# Reading an antibody interface with immunity protein Imm1

The starting design is an antibody Fv that sits against a mostly helical patch of Imm1, an immunity protein from Pseudomonadota. All structures and binding effects here are computed predictions, and none has been measured in a laboratory.

Target: MPHVIQMTLDDRLLDISAPGPWARALDLMQSTSRFELWVSVPDGPSMCMLRNGESAWLMYLREPGDSGFRSVGDTHRPGVEVFTLGNGQVDEYPRAWCIDLAQCLQALVDFRDRNGARPESITWCES

Starting design: VH: EVQLLESGGGLVQPGGSLRLSCAASGFAVKDHAMSWVRQAPGKGLEWVSTIYPVLSTTYDAESVKGRFTISRDNSKNTLYLQMNSLRAEDTAVYYCAKIVIILSGDSVIEYLDPWGQGTLVTVSS VL: QSALTQPRSVSGSPGQSVTISCTGTRSDVRNINFVSWYQQHPGKAPKVIIYDDSKRPSGVPDRFSGSKSGNTASLTISGLQAEDEADYYCSADHDVDELFGGGTKVTVL

HC and LC mark the binder's heavy and light chains, and numbering runs sequentially along each chain rather than following an antibody scheme.

CDR-H2 lays HC V54 and L55 against target L26, L105 and V109. CDR-H3 sets HC I101 and V108 against target R24 and L28, and its backbone hydrogen-bonds to R12 and D15 in a target loop. HC E110 and LC D93 form salt bridges with target R24. Each mutant is compared with the baseline, the best design so far.

## 1. HC I101Y

With HC I101Y in CDR-H3, the modelled interaction is about as strong as before, and the baseline stays. Isoleucine rests against target R24, D27 and L28. Tyrosine adds a hydrogen bond to D27 but leaves L28, while nearby CDR-H2 contacts shift. The polar gain may simply offset the lost hydrophobic contact.

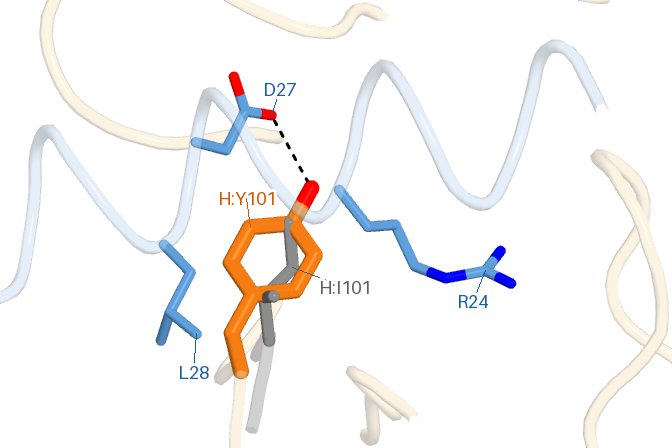
HC I101Y, with the old side chain in gray, the new one in orange, and target R24, D27 and L28 in blue. Dashes in these pictures mark polar contacts in a single prediction; the discussion ignores those that don't recur across predictions.

## 2. HC L103W

HC L103W, also in CDR-H3, makes the modelled interaction much weaker and is dropped. Leucine touches target R12, and tryptophan reaches L9, L14 and L28 as well. However, HC G105 loses its backbone hydrogen bond to target R12, and HC V54 and L55 lose some packing. The large ring probably displaces the binder, so a better-connected side chain can still make a poorer interface.

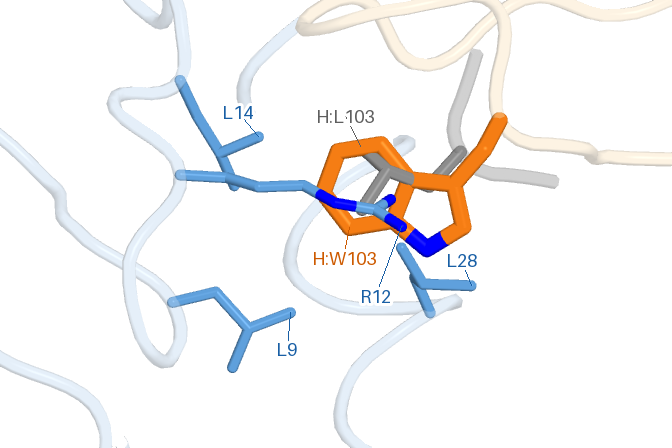
HC L103W beside target L9, R12, L14 and L28.

## 3. HC V108L

The modelled interaction gets weaker with HC V108L in CDR-H3, so valine stays. Both residues contact target R24 and A25 and keep a backbone hydrogen bond to R24, but leucine loses L28. New contacts from HC K30 to target Q30 and HC L103 to target L14 do not compensate. Compact, beta-branched valine seems to fit this site better.

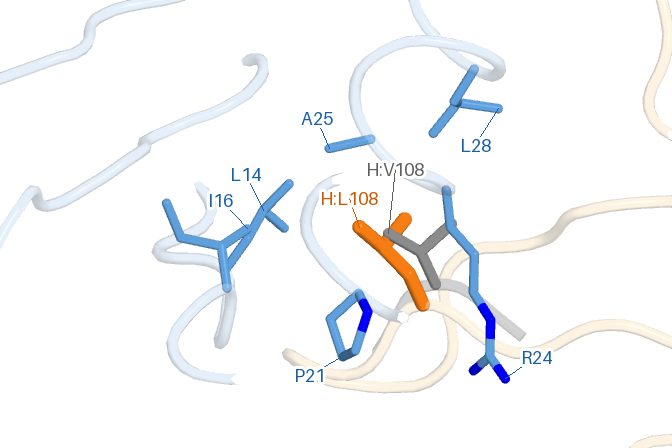
HC V108L among target L14, I16, P21, R24, A25 and L28.

## 4. HC S56G

HC S56G in CDR-H2 strengthens the modelled interaction and becomes the baseline. Neither serine nor glycine makes a lasting contact with the target, but neighbouring HC L55 now reaches target A23. Glycine allows backbone angles that serine disfavors, which may help the loop settle against the helix.

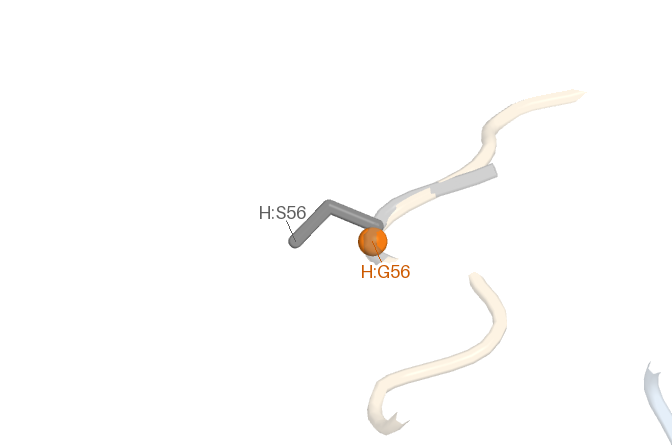
HC S56G, with no target residue near enough to be drawn.

## 5. HC D106N

The CDR-H3 replacement HC D106N leaves the modelled interaction essentially unchanged and is not kept. Asparagine preserves the backbone-to-backbone hydrogen bond with target D15 and adds contact with L13. Because that bond uses main-chain atoms, the aspartate's charge appears dispensable.

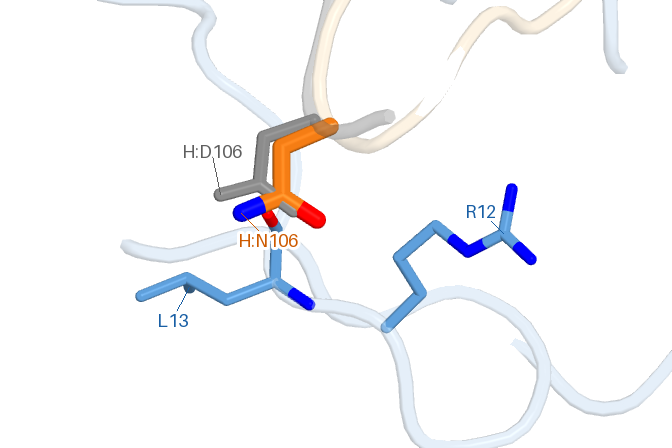
HC D106N near target R12 and L13.

## 6. HC Y59F

HC Y59F in CDR-H2 gives a weaker modelled interaction, and tyrosine is retained. Tyrosine only grazes target P19, whereas phenylalanine, lacking the hydroxyl, lies against it. Meanwhile HC V54 loses a backbone hydrogen bond to target D27, and HC L55 leaves target A23. The closer approach to P19 may come at the expense of the rest of the loop.

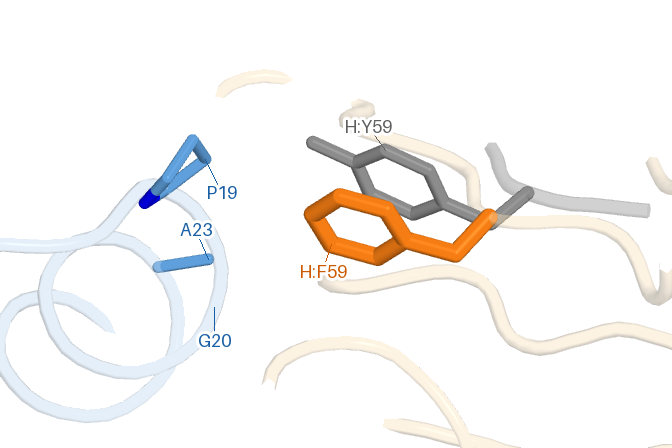
HC Y59F with target P19, G20 and A23.

## 7. HC P53R

The modelled interaction holds roughly steady with HC P53R in CDR-H2, so the baseline stands. Proline leans on target D27. Arginine instead makes a backbone hydrogen bond to D27 and both touches and hydrogen-bonds to Q30. HC D31 loses its own backbone bond to target Q30, so gains and losses plausibly cancel.

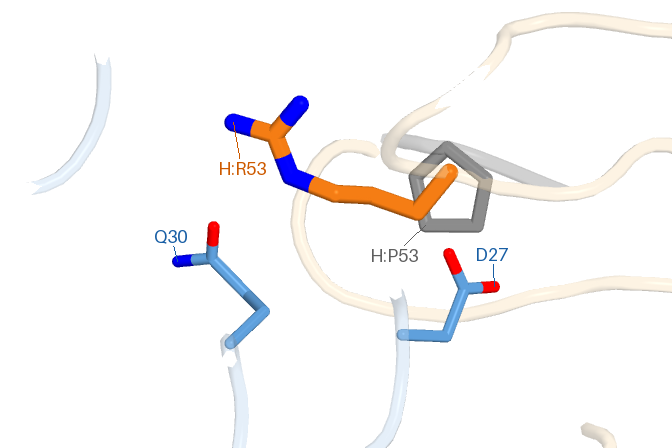
HC P53R beside target D27 and Q30.

## 8. HC V108D

With HC V108D, the modelled interaction gets far weaker, and the mutant is discarded. Valine nestles against target R24, A25 and L28. The mutant cannot be placed reliably, so its contacts are unknown. A likely cause is the cost of stripping water from a carboxylate in a largely nonpolar site, even with an arginine nearby.

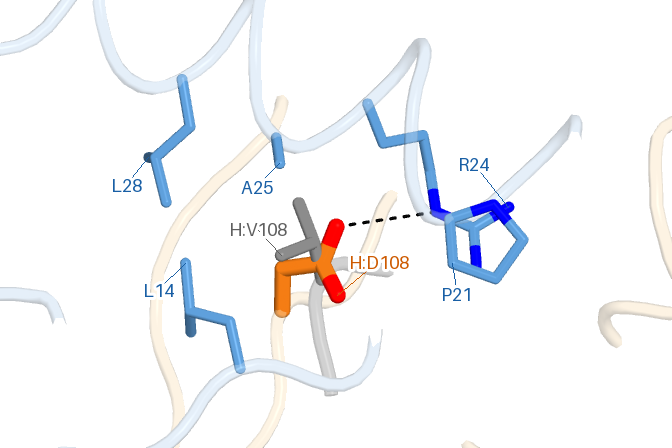
HC V108D with target L14, P21, R24, A25 and L28.

## 9. HC D31M

HC D31M in CDR-H1 makes no clear difference to the modelled interaction and is set aside. The backbone hydrogen bond to target Q30 persists, and methionine adds side-chain contact with the same residue. A nonpolar chain probably gains little by lying against a polar glutamine.

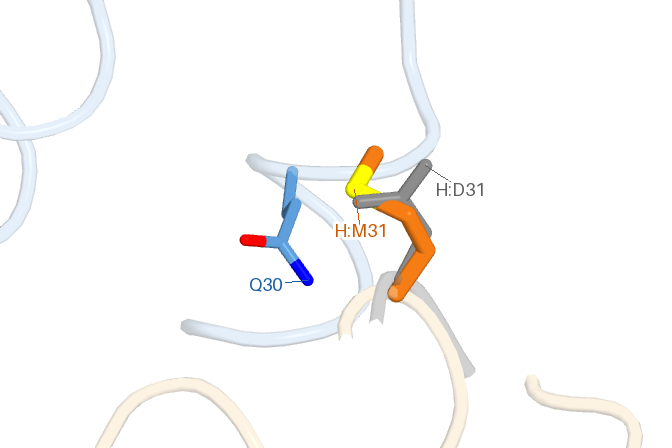
HC D31M next to target Q30.

## 10. HC D106G

After HC D106G, the modelled interaction is much the same, and aspartate stays. Even without a side chain, this position keeps its main-chain hydrogen bond with target D15. Together with the asparagine mutant, this suggests that the backbone does the work here.

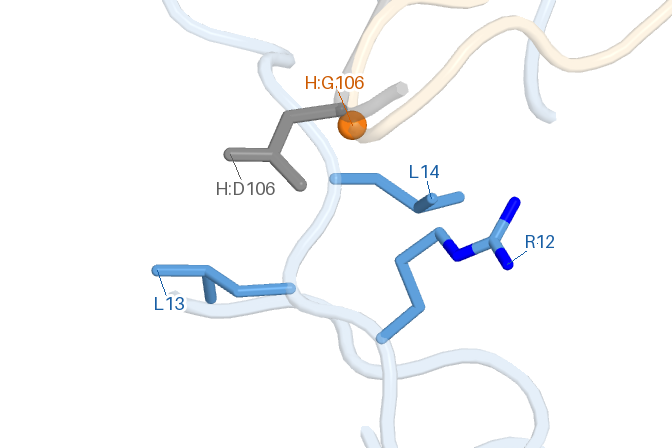
HC D106G near target R12, L13 and L14.

## 11. HC P53A

The modelled interaction gets stronger with HC P53A, which joins HC S56G in the baseline. Proline's packing against target D27 gives way to a backbone hydrogen bond, consistent with alanine having the amide hydrogen that proline lacks. Arginine makes this bond too, without a net benefit. Alanine may do better because it leaves the bond between HC D31 and target Q30 undisturbed.

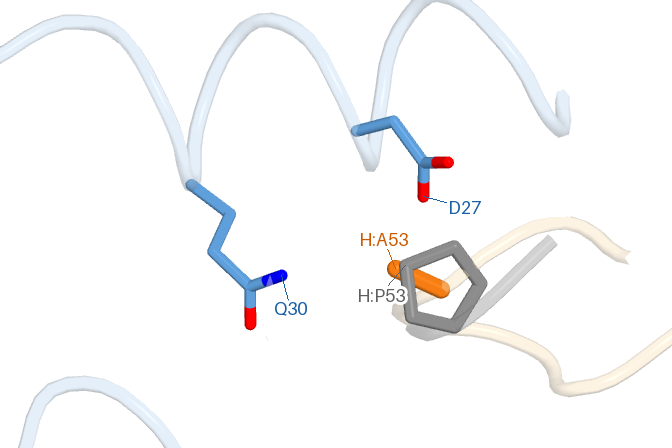
HC P53A beside target D27 and Q30.

## 12. HC A33T

HC A33T in CDR-H1 leaves the modelled interaction about level and is not carried forward. Alanine scarcely reaches target D27, while threonine, with its hydroxyl, hydrogen-bonds to it. HC Y52, however, loses its packing against target R24 and D27, which may cancel the benefit.

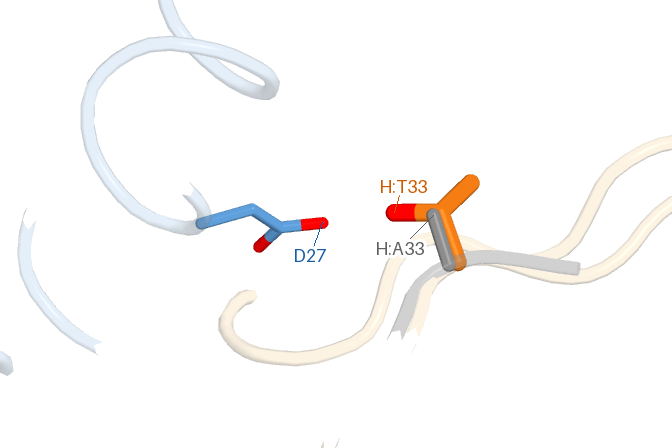
HC A33T next to target D27.

## 13. HC V54R

The CDR-H2 replacement HC V54R weakens the modelled interaction, so the baseline is unchanged. Valine fits against target L26, D27, Q30 and L105. Arginine keeps the leucine contacts and the backbone hydrogen bond to D27 but loses the packing against D27 and Q30. A long, charged side chain seems poorly suited to this partly hydrophobic spot between helices.

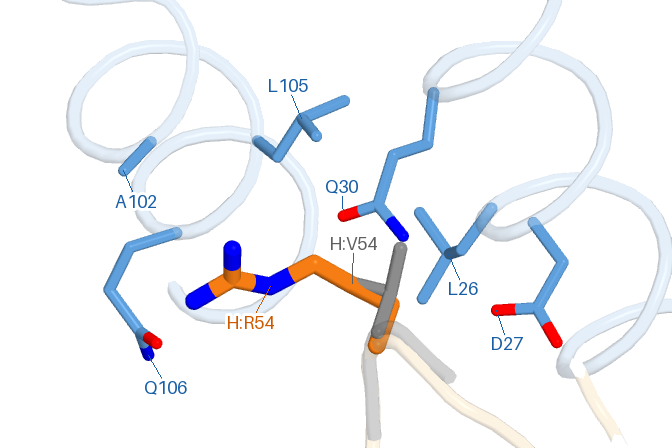
HC V54R among target L26, D27, Q30, A102, L105 and Q106.

## 14. LC D93V

LC D93V in CDR-L3 yields a stronger modelled interaction and enters the baseline. Aspartate's salt bridge with target R24 disappears, and valine hardly meets that residue, but HC Y52 gains a hydrogen bond to it. Since HC E110 already pairs with target R24, another acid may add little, and removing it may free the arginine to engage the tyrosine.

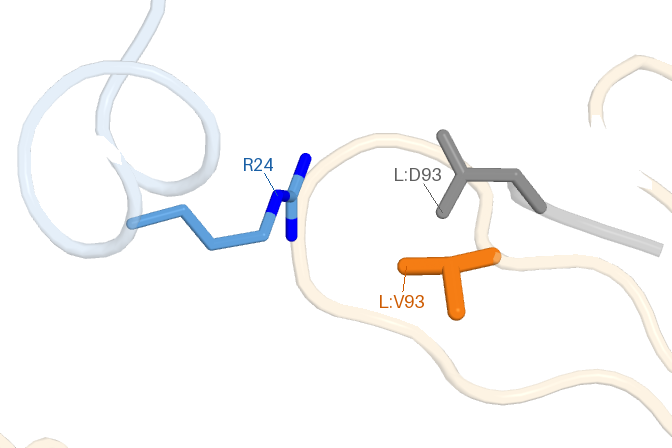
LC D93V next to target R24.

## 15. HC L103Q

The modelled interaction hardly moves with HC L103Q, and leucine stays. In this baseline leucine contacts target R12 and L28. Glutamine shifts to target L14, and HC G105 loses its backbone hydrogen bond to target R12. The contacts do not explain why this is tolerated, but they suggest that tryptophan's penalty involves more than losing that bond.

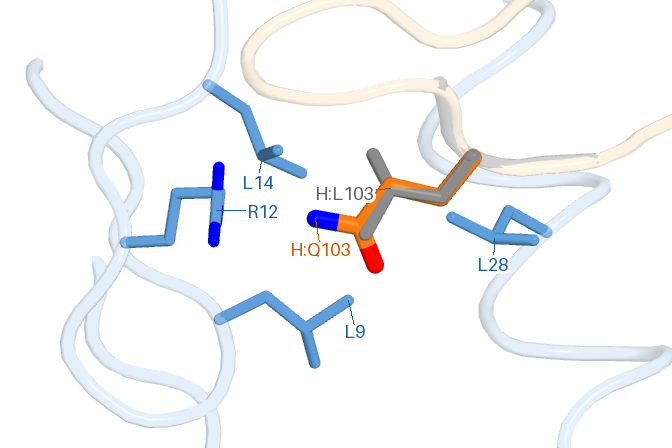
HC L103Q beside target L9, R12, L14 and L28.

## The final design and what Imm1 wants

The best design carries HC P53A/S56G and LC D93V. Its modelled interaction is much stronger than that of the starting design, and its interface is predicted with confidence.

Final design: VH: EVQLLESGGGLVQPGGSLRLSCAASGFAVKDHAMSWVRQAPGKGLEWVSTIYAVLGTTYDAESVKGRFTISRDNSKNTLYLQMNSLRAEDTAVYYCAKIVIILSGDSVIEYLDPWGQGTLVTVSS VL: QSALTQPRSVSGSPGQSVTISCTGTRSDVRNINFVSWYQQHPGKAPKVIIYDDSKRPSGVPDRFSGSKSGNTASLTISGLQAEDEADYYCSAVHDVDELFGGGTKVTVL

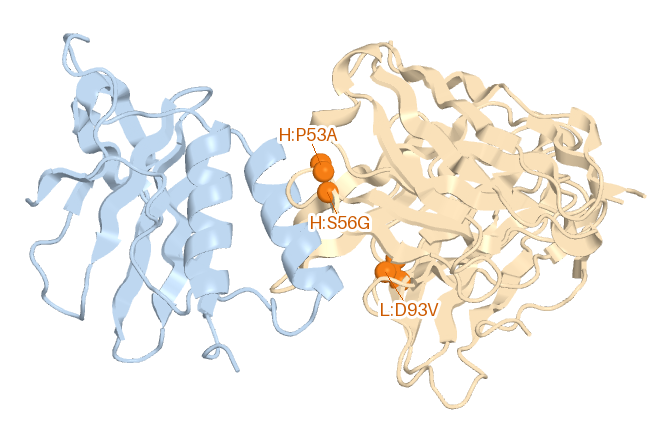
The whole final complex, with the target in pale blue, the binder in pale orange, and side chains that differ from the start as orange spheres.

The predictions favor a binder centred on the target helix that carries R24, D27 and L28. Target R24 is held by an acid at HC E110, an aromatic ring and hydrogen bond at HC Y52, nonpolar side chains at HC I101 and V108, and the backbones of HC V108 and LC D95. At LC 93, valine is preferred to a further acid.

Compact hydrophobic side chains are favored at HC 54 and 108, with HC L55 covering target A23, L26 and V109. Small residues suit the rest of that CDR-H2 turn: alanine at HC 53 offers its backbone to target D27, and glycine at HC 56 appears to help indirectly. The target loop at R12 and D15 is met by the backbones of HC G105 and D106, and the side chain at HC 106 seems to matter little.

The predictions argue against leucine or aspartate at HC 108, arginine at HC 54, tryptophan at HC 103, and removing the hydroxyl of HC Y59. They favor judging each new contact by what it displaces elsewhere.